Biochemist: The target is an ABC transporter ATP-binding protein from Gammaproteobacteria: MPSPFLEIIELADGTVALRRPDEEGKPLLTIEFSEEARDFLQGNYVEVAKAMISTGMQMAGQIMEEDPDLEFDEHRVLH

The starting antibody Fv, numbered sequentially along each chain, is: VH: EVKLLESGPGLVQPSQTLSLTCTVSGFSLKHYVDSWVRQPPGKGLEWIAAITNKGSPYYNSALKSRLSINRDTSKSQVFLKMNSLQTEDTAIYFCTRIVLLRSRSYWGPGTMVTVSS VL: DIQMTQSPPSLSASLGDKVTITCQASQDLYFQLAWYQQKPGKAPRQLIRYIPSLLLGTPSRFSGSGSGRDFSFSISNVASEDIASYYCLQLRDGMTFGAGTKLEIK

Folding the sequences together gives this model.
């Protein structure tokens, strides 16, 4: 079911992605496991990727909190 | 700073259609979701509908048959229509914008809608 | 649809207490759970971006923790300005608020 917010999805090739709603461009992040890693993780690689994305997003939020200029500069354009 | 302001009719009669407008001004990132959230007097918050910056609408499944959300990007406005109003639709209606990635929300002050004969 | 069960519905605390509010989701929310404060007559105010990330301006005595389906929100050293209702919000699939917790100071 589509969401108006960020989504964690599995793509057709087994890649796991974080994307925006109405995804028409590149995902924000993709995780692709090698064939060897998928064999090692078996059916669990999708859930492993989801946990990696979740942890990364929580860490990114903490980084923003520790740097107030990042929070206030969200509208600035870099040249 | 993102600012939101709701406007609506105040008092409406049962069976009529509610039309609400949210006017958004100030800075914003390119990727956001605008939502309507209501709060009946003395009760909790209930999400109603959302529309993305690309115009895709999303609805609370319990209310979907009565709802329509639209926008006019040239005027920075978001519109909500709710058909077949009943007294239990009496609530404060808030407009809110969530900026994706930062997950930072901005809220209007809300507008009271009373559904009464 | 994702269901959110928030408890307790109300709390009474003394100044300086630590209080804890919980939310349980019907599905894994990954990172997509936020916490809001609403004072009487005001619009909700976001306190936590996603757990555990506080928004700028949120006092450090507020905290959020949890993962998967089980989440907690705590206020250490409760102060009179903390009198409010508190809501969790899931953003994984649409938006679902918890039923809210009203905090009062006794």

Structural biologist: Every structure and binding outcome here is computed, not measured.

Biochemist: With the starting design as the baseline, does VL F31I hold the target any differently?

Structural biologist: Yes, it is predicted to lose hold. VL F31 nestles against target L6, I8, L18, S54 and M57, while the variant cannot be placed reliably. Isoleucine is also hydrophobic, so the ring's size and shape probably matter.

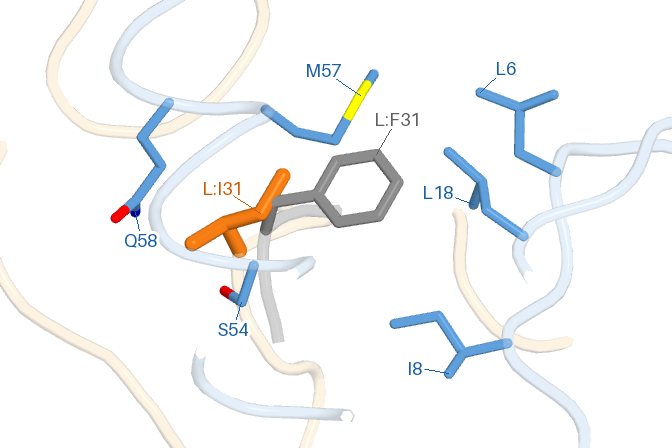
VL F31I is overlaid on the baseline pose, old side chain gray and new orange, with target residues including L6, I8 and M57 in blue. Each close-up shows one of several predicted models, with close polar atoms joined by dashes; some don't hold up in repeat predictions, and the text doesn't count them.

Biochemist: Is VH S28R/L101S with VL Y50E better, worse or a tie?

Structural biologist: Far worse, by prediction. VH S28 has no steady partner, but VH L101 touches target L28, and VL Y50 rests on target M57. Polar replacements may spoil that packing, though no dependable pose shows which edit matters.

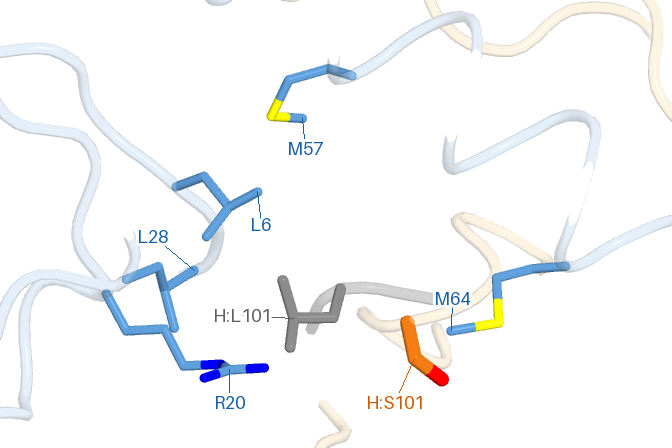
VH L101S is shown with target L6, L28 and M57.

Biochemist: Does VH Y58F leave the target bound more firmly?

Structural biologist: No, about as firmly in the model, so tyrosine stays. Phenylalanine keeps the packing on target P2, S3 and P4 but lacks the hydroxyl for a hydrogen bond to target D22. That bond therefore seems dispensable.

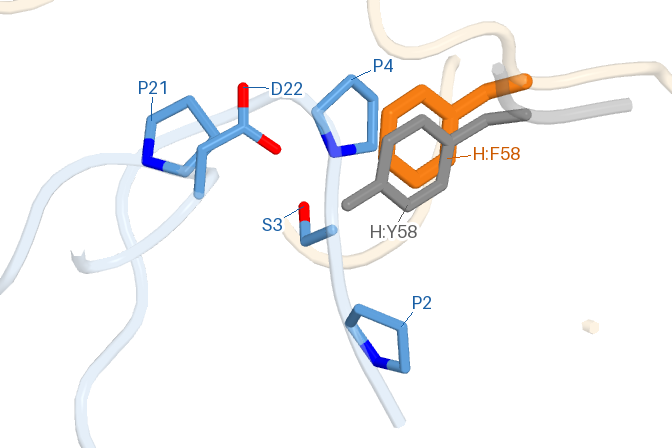
VH Y58F is shown with target P2, S3, P4 and D22.

Biochemist: Is VH L100V/L101S with VL L91R favourable for binding?

Structural biologist: It is predicted to be unfavourable. In the baseline, VH L100 and VL L91 both meet target F5, and VH L101 meets target L28. The new pose is uncertain, but shortening these side chains or adding charge plausibly disrupts a hydrophobic cluster.

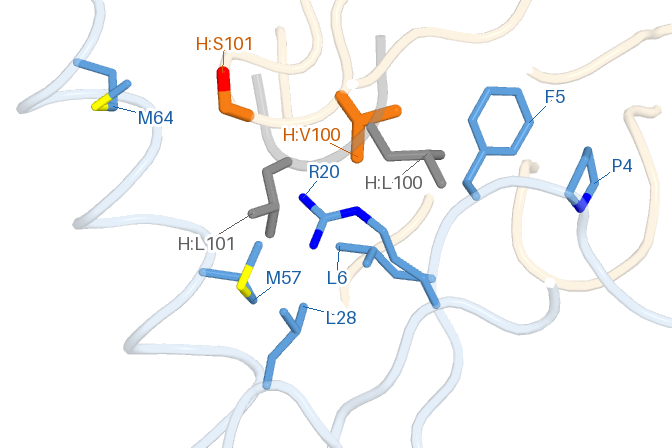
VH L100V/L101S is shown with target F5, L6 and L28.

Biochemist: Does VL F31R/L54M/L56I gain or lose affinity?

Structural biologist: It loses a great deal of predicted affinity. Beforehand, VL L54 grazes target E65, which hydrogen-bonds to the VL L56 backbone. I suspect the charged arginine at the largely nonpolar VL F31 site, but the edits come together and yield no trustworthy pose.

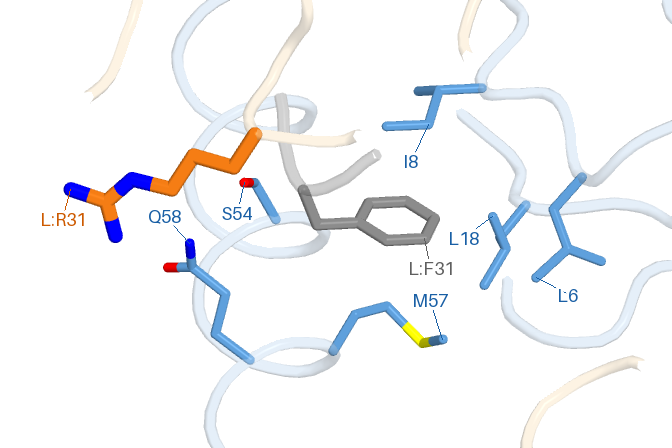
VL F31R is overlaid on the baseline pose near target L6, I8, L18 and M57.

Biochemist: Is VL S53N enhancing, neutral or detrimental?

Structural biologist: Neutral for computed affinity, so it is set aside. Serine hydrogen-bonds to the target G61 backbone, whereas asparagine reaches the backbone of target Q58 and Q62. It looks like an even exchange.

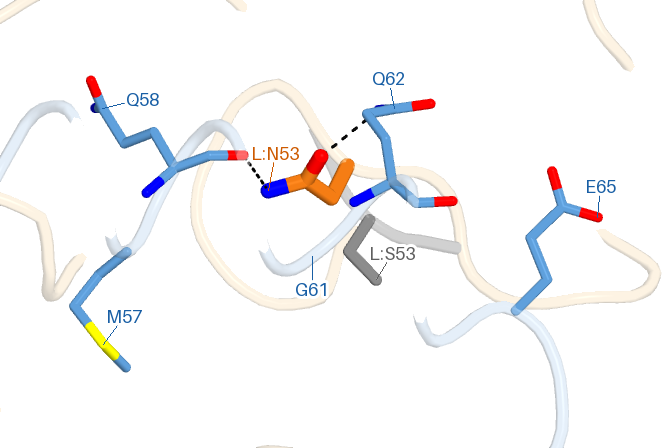
VL S53N is shown with target Q58, G61 and Q62.

Biochemist: If we swap in VH L100I with VL L54Y, does the hold change?

Structural biologist: Not really; the predicted hold is similar, and the baseline stands. VH residue 100 trades target F5 and P21 for L6, while VL Y54 only brushes the target. Isoleucine may simply redistribute the hydrophobic packing.

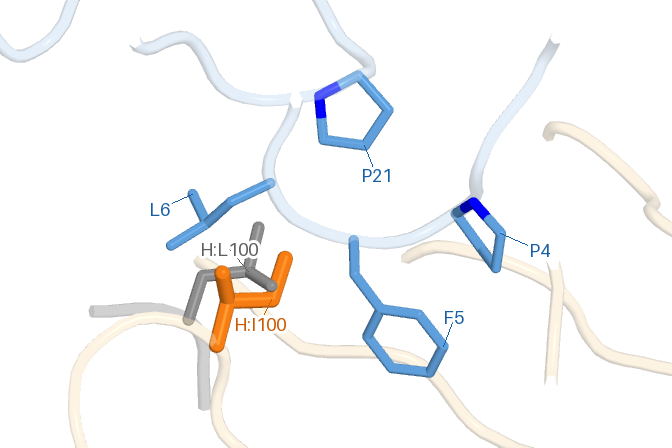
VH L100I is shown with target F5, L6 and P21.

Biochemist: How would you tag VL Y50V/G94F: better, worse or tie?

Structural biologist: Worse, as modelled. VL Y50 lies against target M57, and VL G94 skims target S3, P4 and F5. Valine may reach too little or phenylalanine crowd that loop; without a reliable pose, I cannot tell.

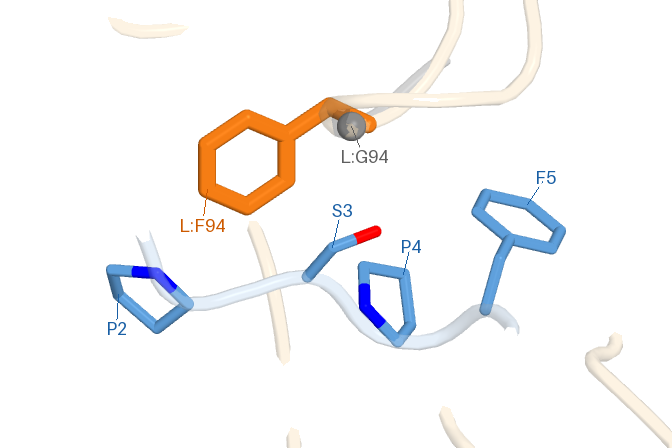
VL G94F is shown with target S3, P4 and F5.

Biochemist: I'm curious whether VH V33P with VL G94Q binds more firmly.

Structural biologist: No, far less firmly in the prediction. VH V33 sits against target P4 and F5, on the loop beside VL G94. Proline restricts the backbone and glutamine adds bulk, so either could disturb that fit, though the new arrangement is unresolved.

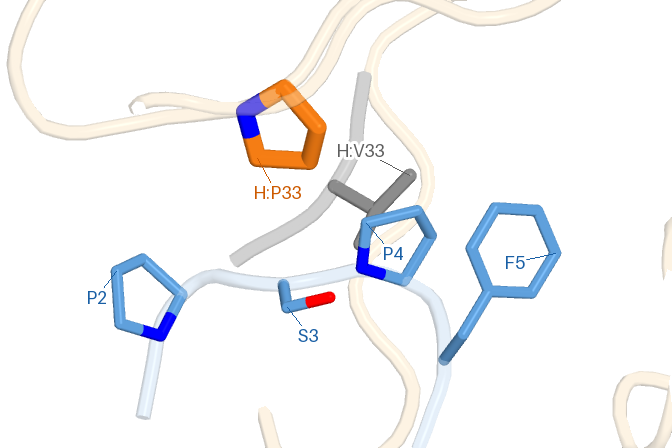
VH V33P is shown with target P4 and F5.

Biochemist: Is VH S56N/Y58V with VL F31S favourable or unfavourable?

Structural biologist: Strongly unfavourable for modelled binding. VH S56 and Y58 hydrogen-bond to target D22, and both VH Y58 and VL F31 supply aromatic packing. No clear pose emerges, but losing both rings is a plausible cause.

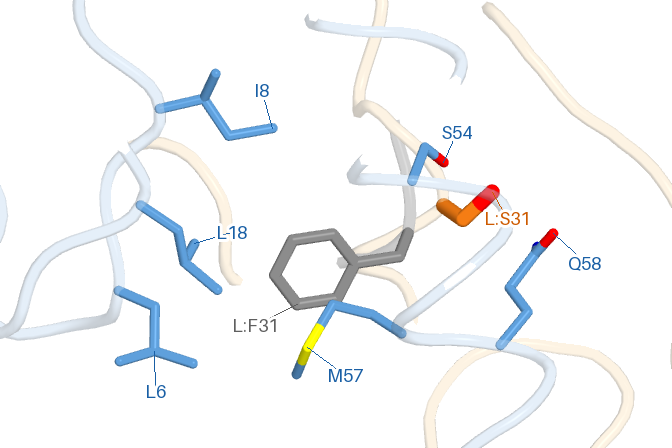
VL F31S is overlaid on the baseline pose near target L6, I8, L18 and M57.

Biochemist: Tell me whether VH V33P/T52K/L101F gains or loses affinity.

Structural biologist: Predicted affinity falls sharply. In the baseline, VH V33 and T52 flank target P4, the threonine hydrogen-bonds to target D22, and VH L101 contacts target L28. The new contacts are uncertain. VH V33P again accompanies a large loss, but is not isolated.

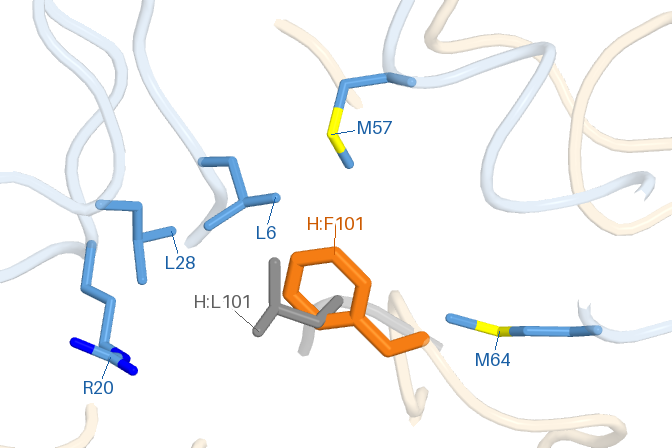
VH L101F is overlaid on the baseline pose near target L6, L28 and M57.

Biochemist: How would you classify the effect of VL L91M?

Structural biologist: Enhancing for predicted affinity, so this design becomes the baseline. Both side chains contact target F5 from CDR-L3, and VH L100 now also reaches target R20. Flexible, unbranched methionine may fit the ring better while staying nonpolar.

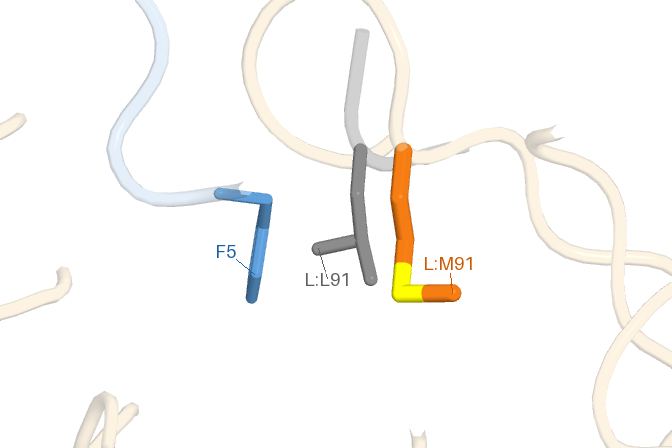
VL L91M is shown with target F5.

Biochemist: Does swapping in VL D93Y alter the hold?

Structural biologist: Yes, the modelled hold weakens, so aspartate stays. VL D93 lies against target M1 in this baseline. Tyrosine gives no credible pose, and that contact alone does not explain the loss.

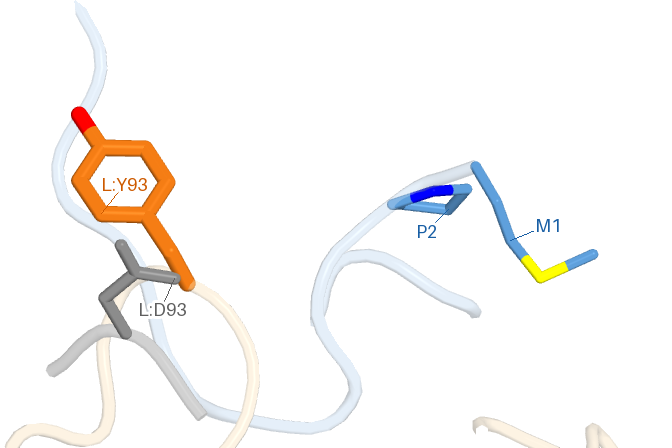
VL D93Y is shown with target M1 and P2.

Biochemist: Better, worse or tie for VH K54R/I98L with VL P52T?

Structural biologist: Better in the prediction, and all three edits join the baseline. VL residue 52 exchanges packing on target Q62 for a hydrogen bond to target Q58, and VL F31 gains target I53. VH L98 keeps target F5, while VH R54 eases away from target D22. Threonine's hydroxyl may suit the polar helix surface, but neighbouring hydrogen bonds disappear, and no edit earns sole credit.

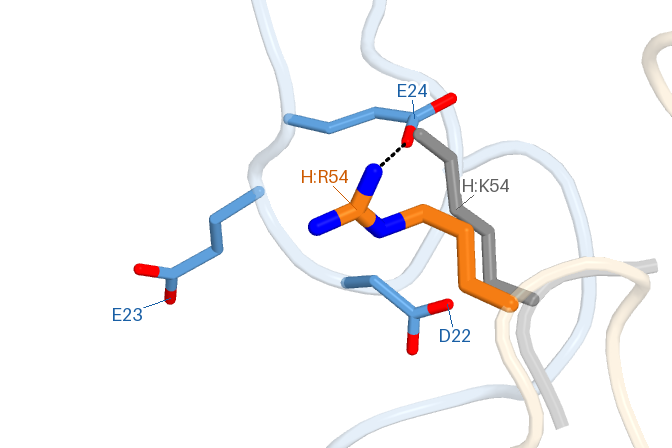
VH K54R is shown with target D22, E23 and E24.

Biochemist: Does VH S28D with VL L56N/G94D bind more firmly than that baseline?

Structural biologist: No, it is expected to bind far less firmly. VH residue 28 still lacks a steady partner, and VL N56 preserves the backbone hydrogen bond to target E65. VL residue 94 now skims target M1 to S3 instead of S3 to F5, while VH contacts with target P4, R20 and P21 are lost. Replacing glycine may displace the target's N-terminal loop.

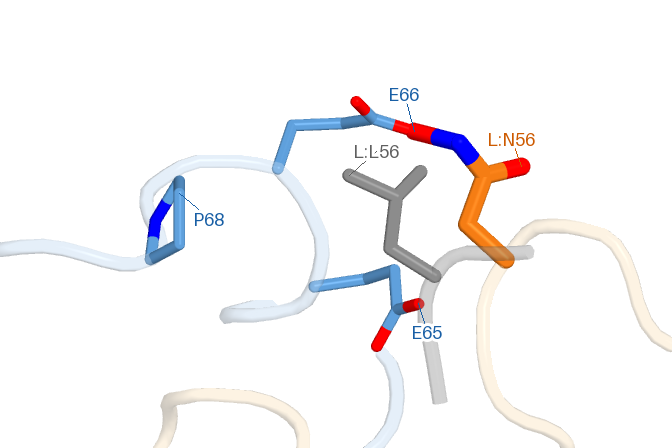
VL L56N is shown with target E65, E66 and P68.

Biochemist: Would you call VH L98I with VL L54R favourable or unfavourable?

Structural biologist: Neither; it looks neutral in the model and is not kept. Either VH side chain contacts target F5, suggesting both fit. VL residue 54 gives up only glancing contacts with target Q62 and E65.

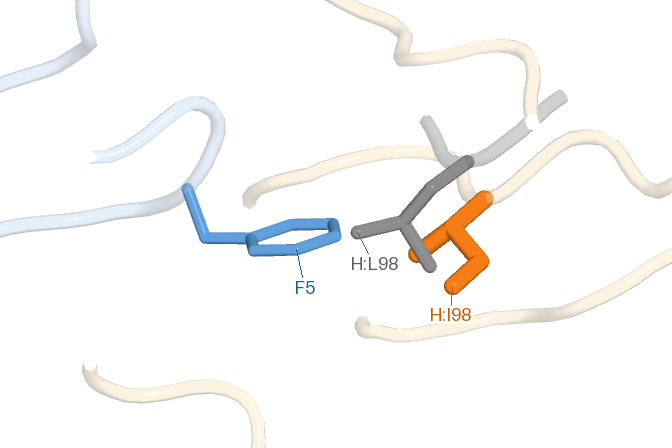
VH L98I is shown with target F5.

Biochemist: Does VH R104K/S105F gain or lose affinity?

Structural biologist: It gains predicted affinity and becomes the baseline. Neither CDR-H3 position has a steady partner beforehand; afterwards VH K104 merely grazes target E66, and VH F105 still has none. Elsewhere, VH H31 and N53 engage target E24, and VH L100 reaches target L6, so the benefit may be indirect.

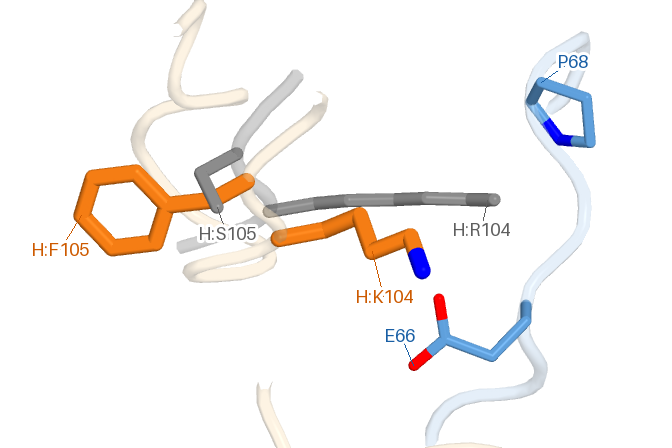
VH R104K/S105F is shown with target E66 and P68.

Biochemist: Which design is best overall?

Structural biologist: The one carrying VH K54R/I98L/R104K/S105F and VL P52T/L91M. It is predicted to bind far better than the start, with moderate confidence in its interface: VH: EVKLLESGPGLVQPSQTLSLTCTVSGFSLKHYVDSWVRQPPGKGLEWIAAITNRGSPYYNSALKSRLSINRDTSKSQVFLKMNSLQTEDTAIYFCTRLVLLRSKFYWGPGTMVTVSS VL: DIQMTQSPPSLSASLGDKVTITCQASQDLYFQLAWYQQKPGKAPRQLIRYITSLLLGTPSRFSGSGSGRDFSFSISNVASEDIASYYCLQMRDGMTFGAGTKLEIK

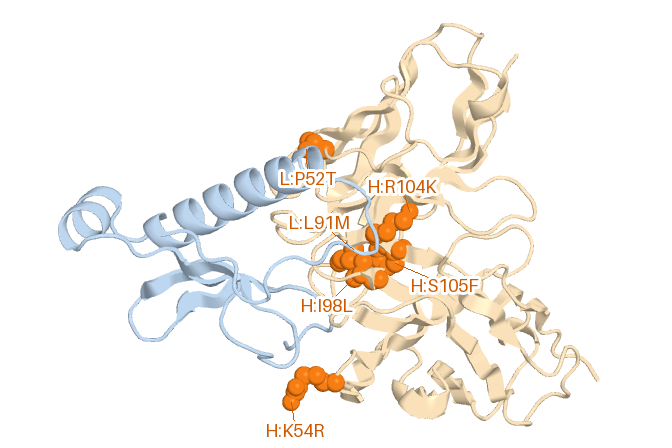
The final complex shows the target in pale blue and the binder in pale orange, with side chains changed from the start as orange spheres.

Biochemist: What does this target want from a binder?

Structural biologist: The predictions favour nonpolar side chains around target F5, supplied by VH V33, L98 and L100 and VL M91 and M95. Of the retained edits, only VL L91M shows its benefit alone. They also favour aromatic rings at VL 31, against target L6, I8, L18 and M57, and probably at VL 50 and VH 58.

Polar partners line the rim: VH T52 and S56 meet target D22, VH H31, N53 and R54 meet target E24, and VL T52 meets target Q58. Some hydrogen bonds, such as those from VH Y58 and VL S53, appear negotiable.

The predictions argue against removing the VL F31 ring or introducing VL D93Y. More tentatively, since these edits come in combinations, they discourage replacing VL G94, placing proline at VH 33, or putting polar or charged side chains into the packing at VL 50, VL 91 and VH 101.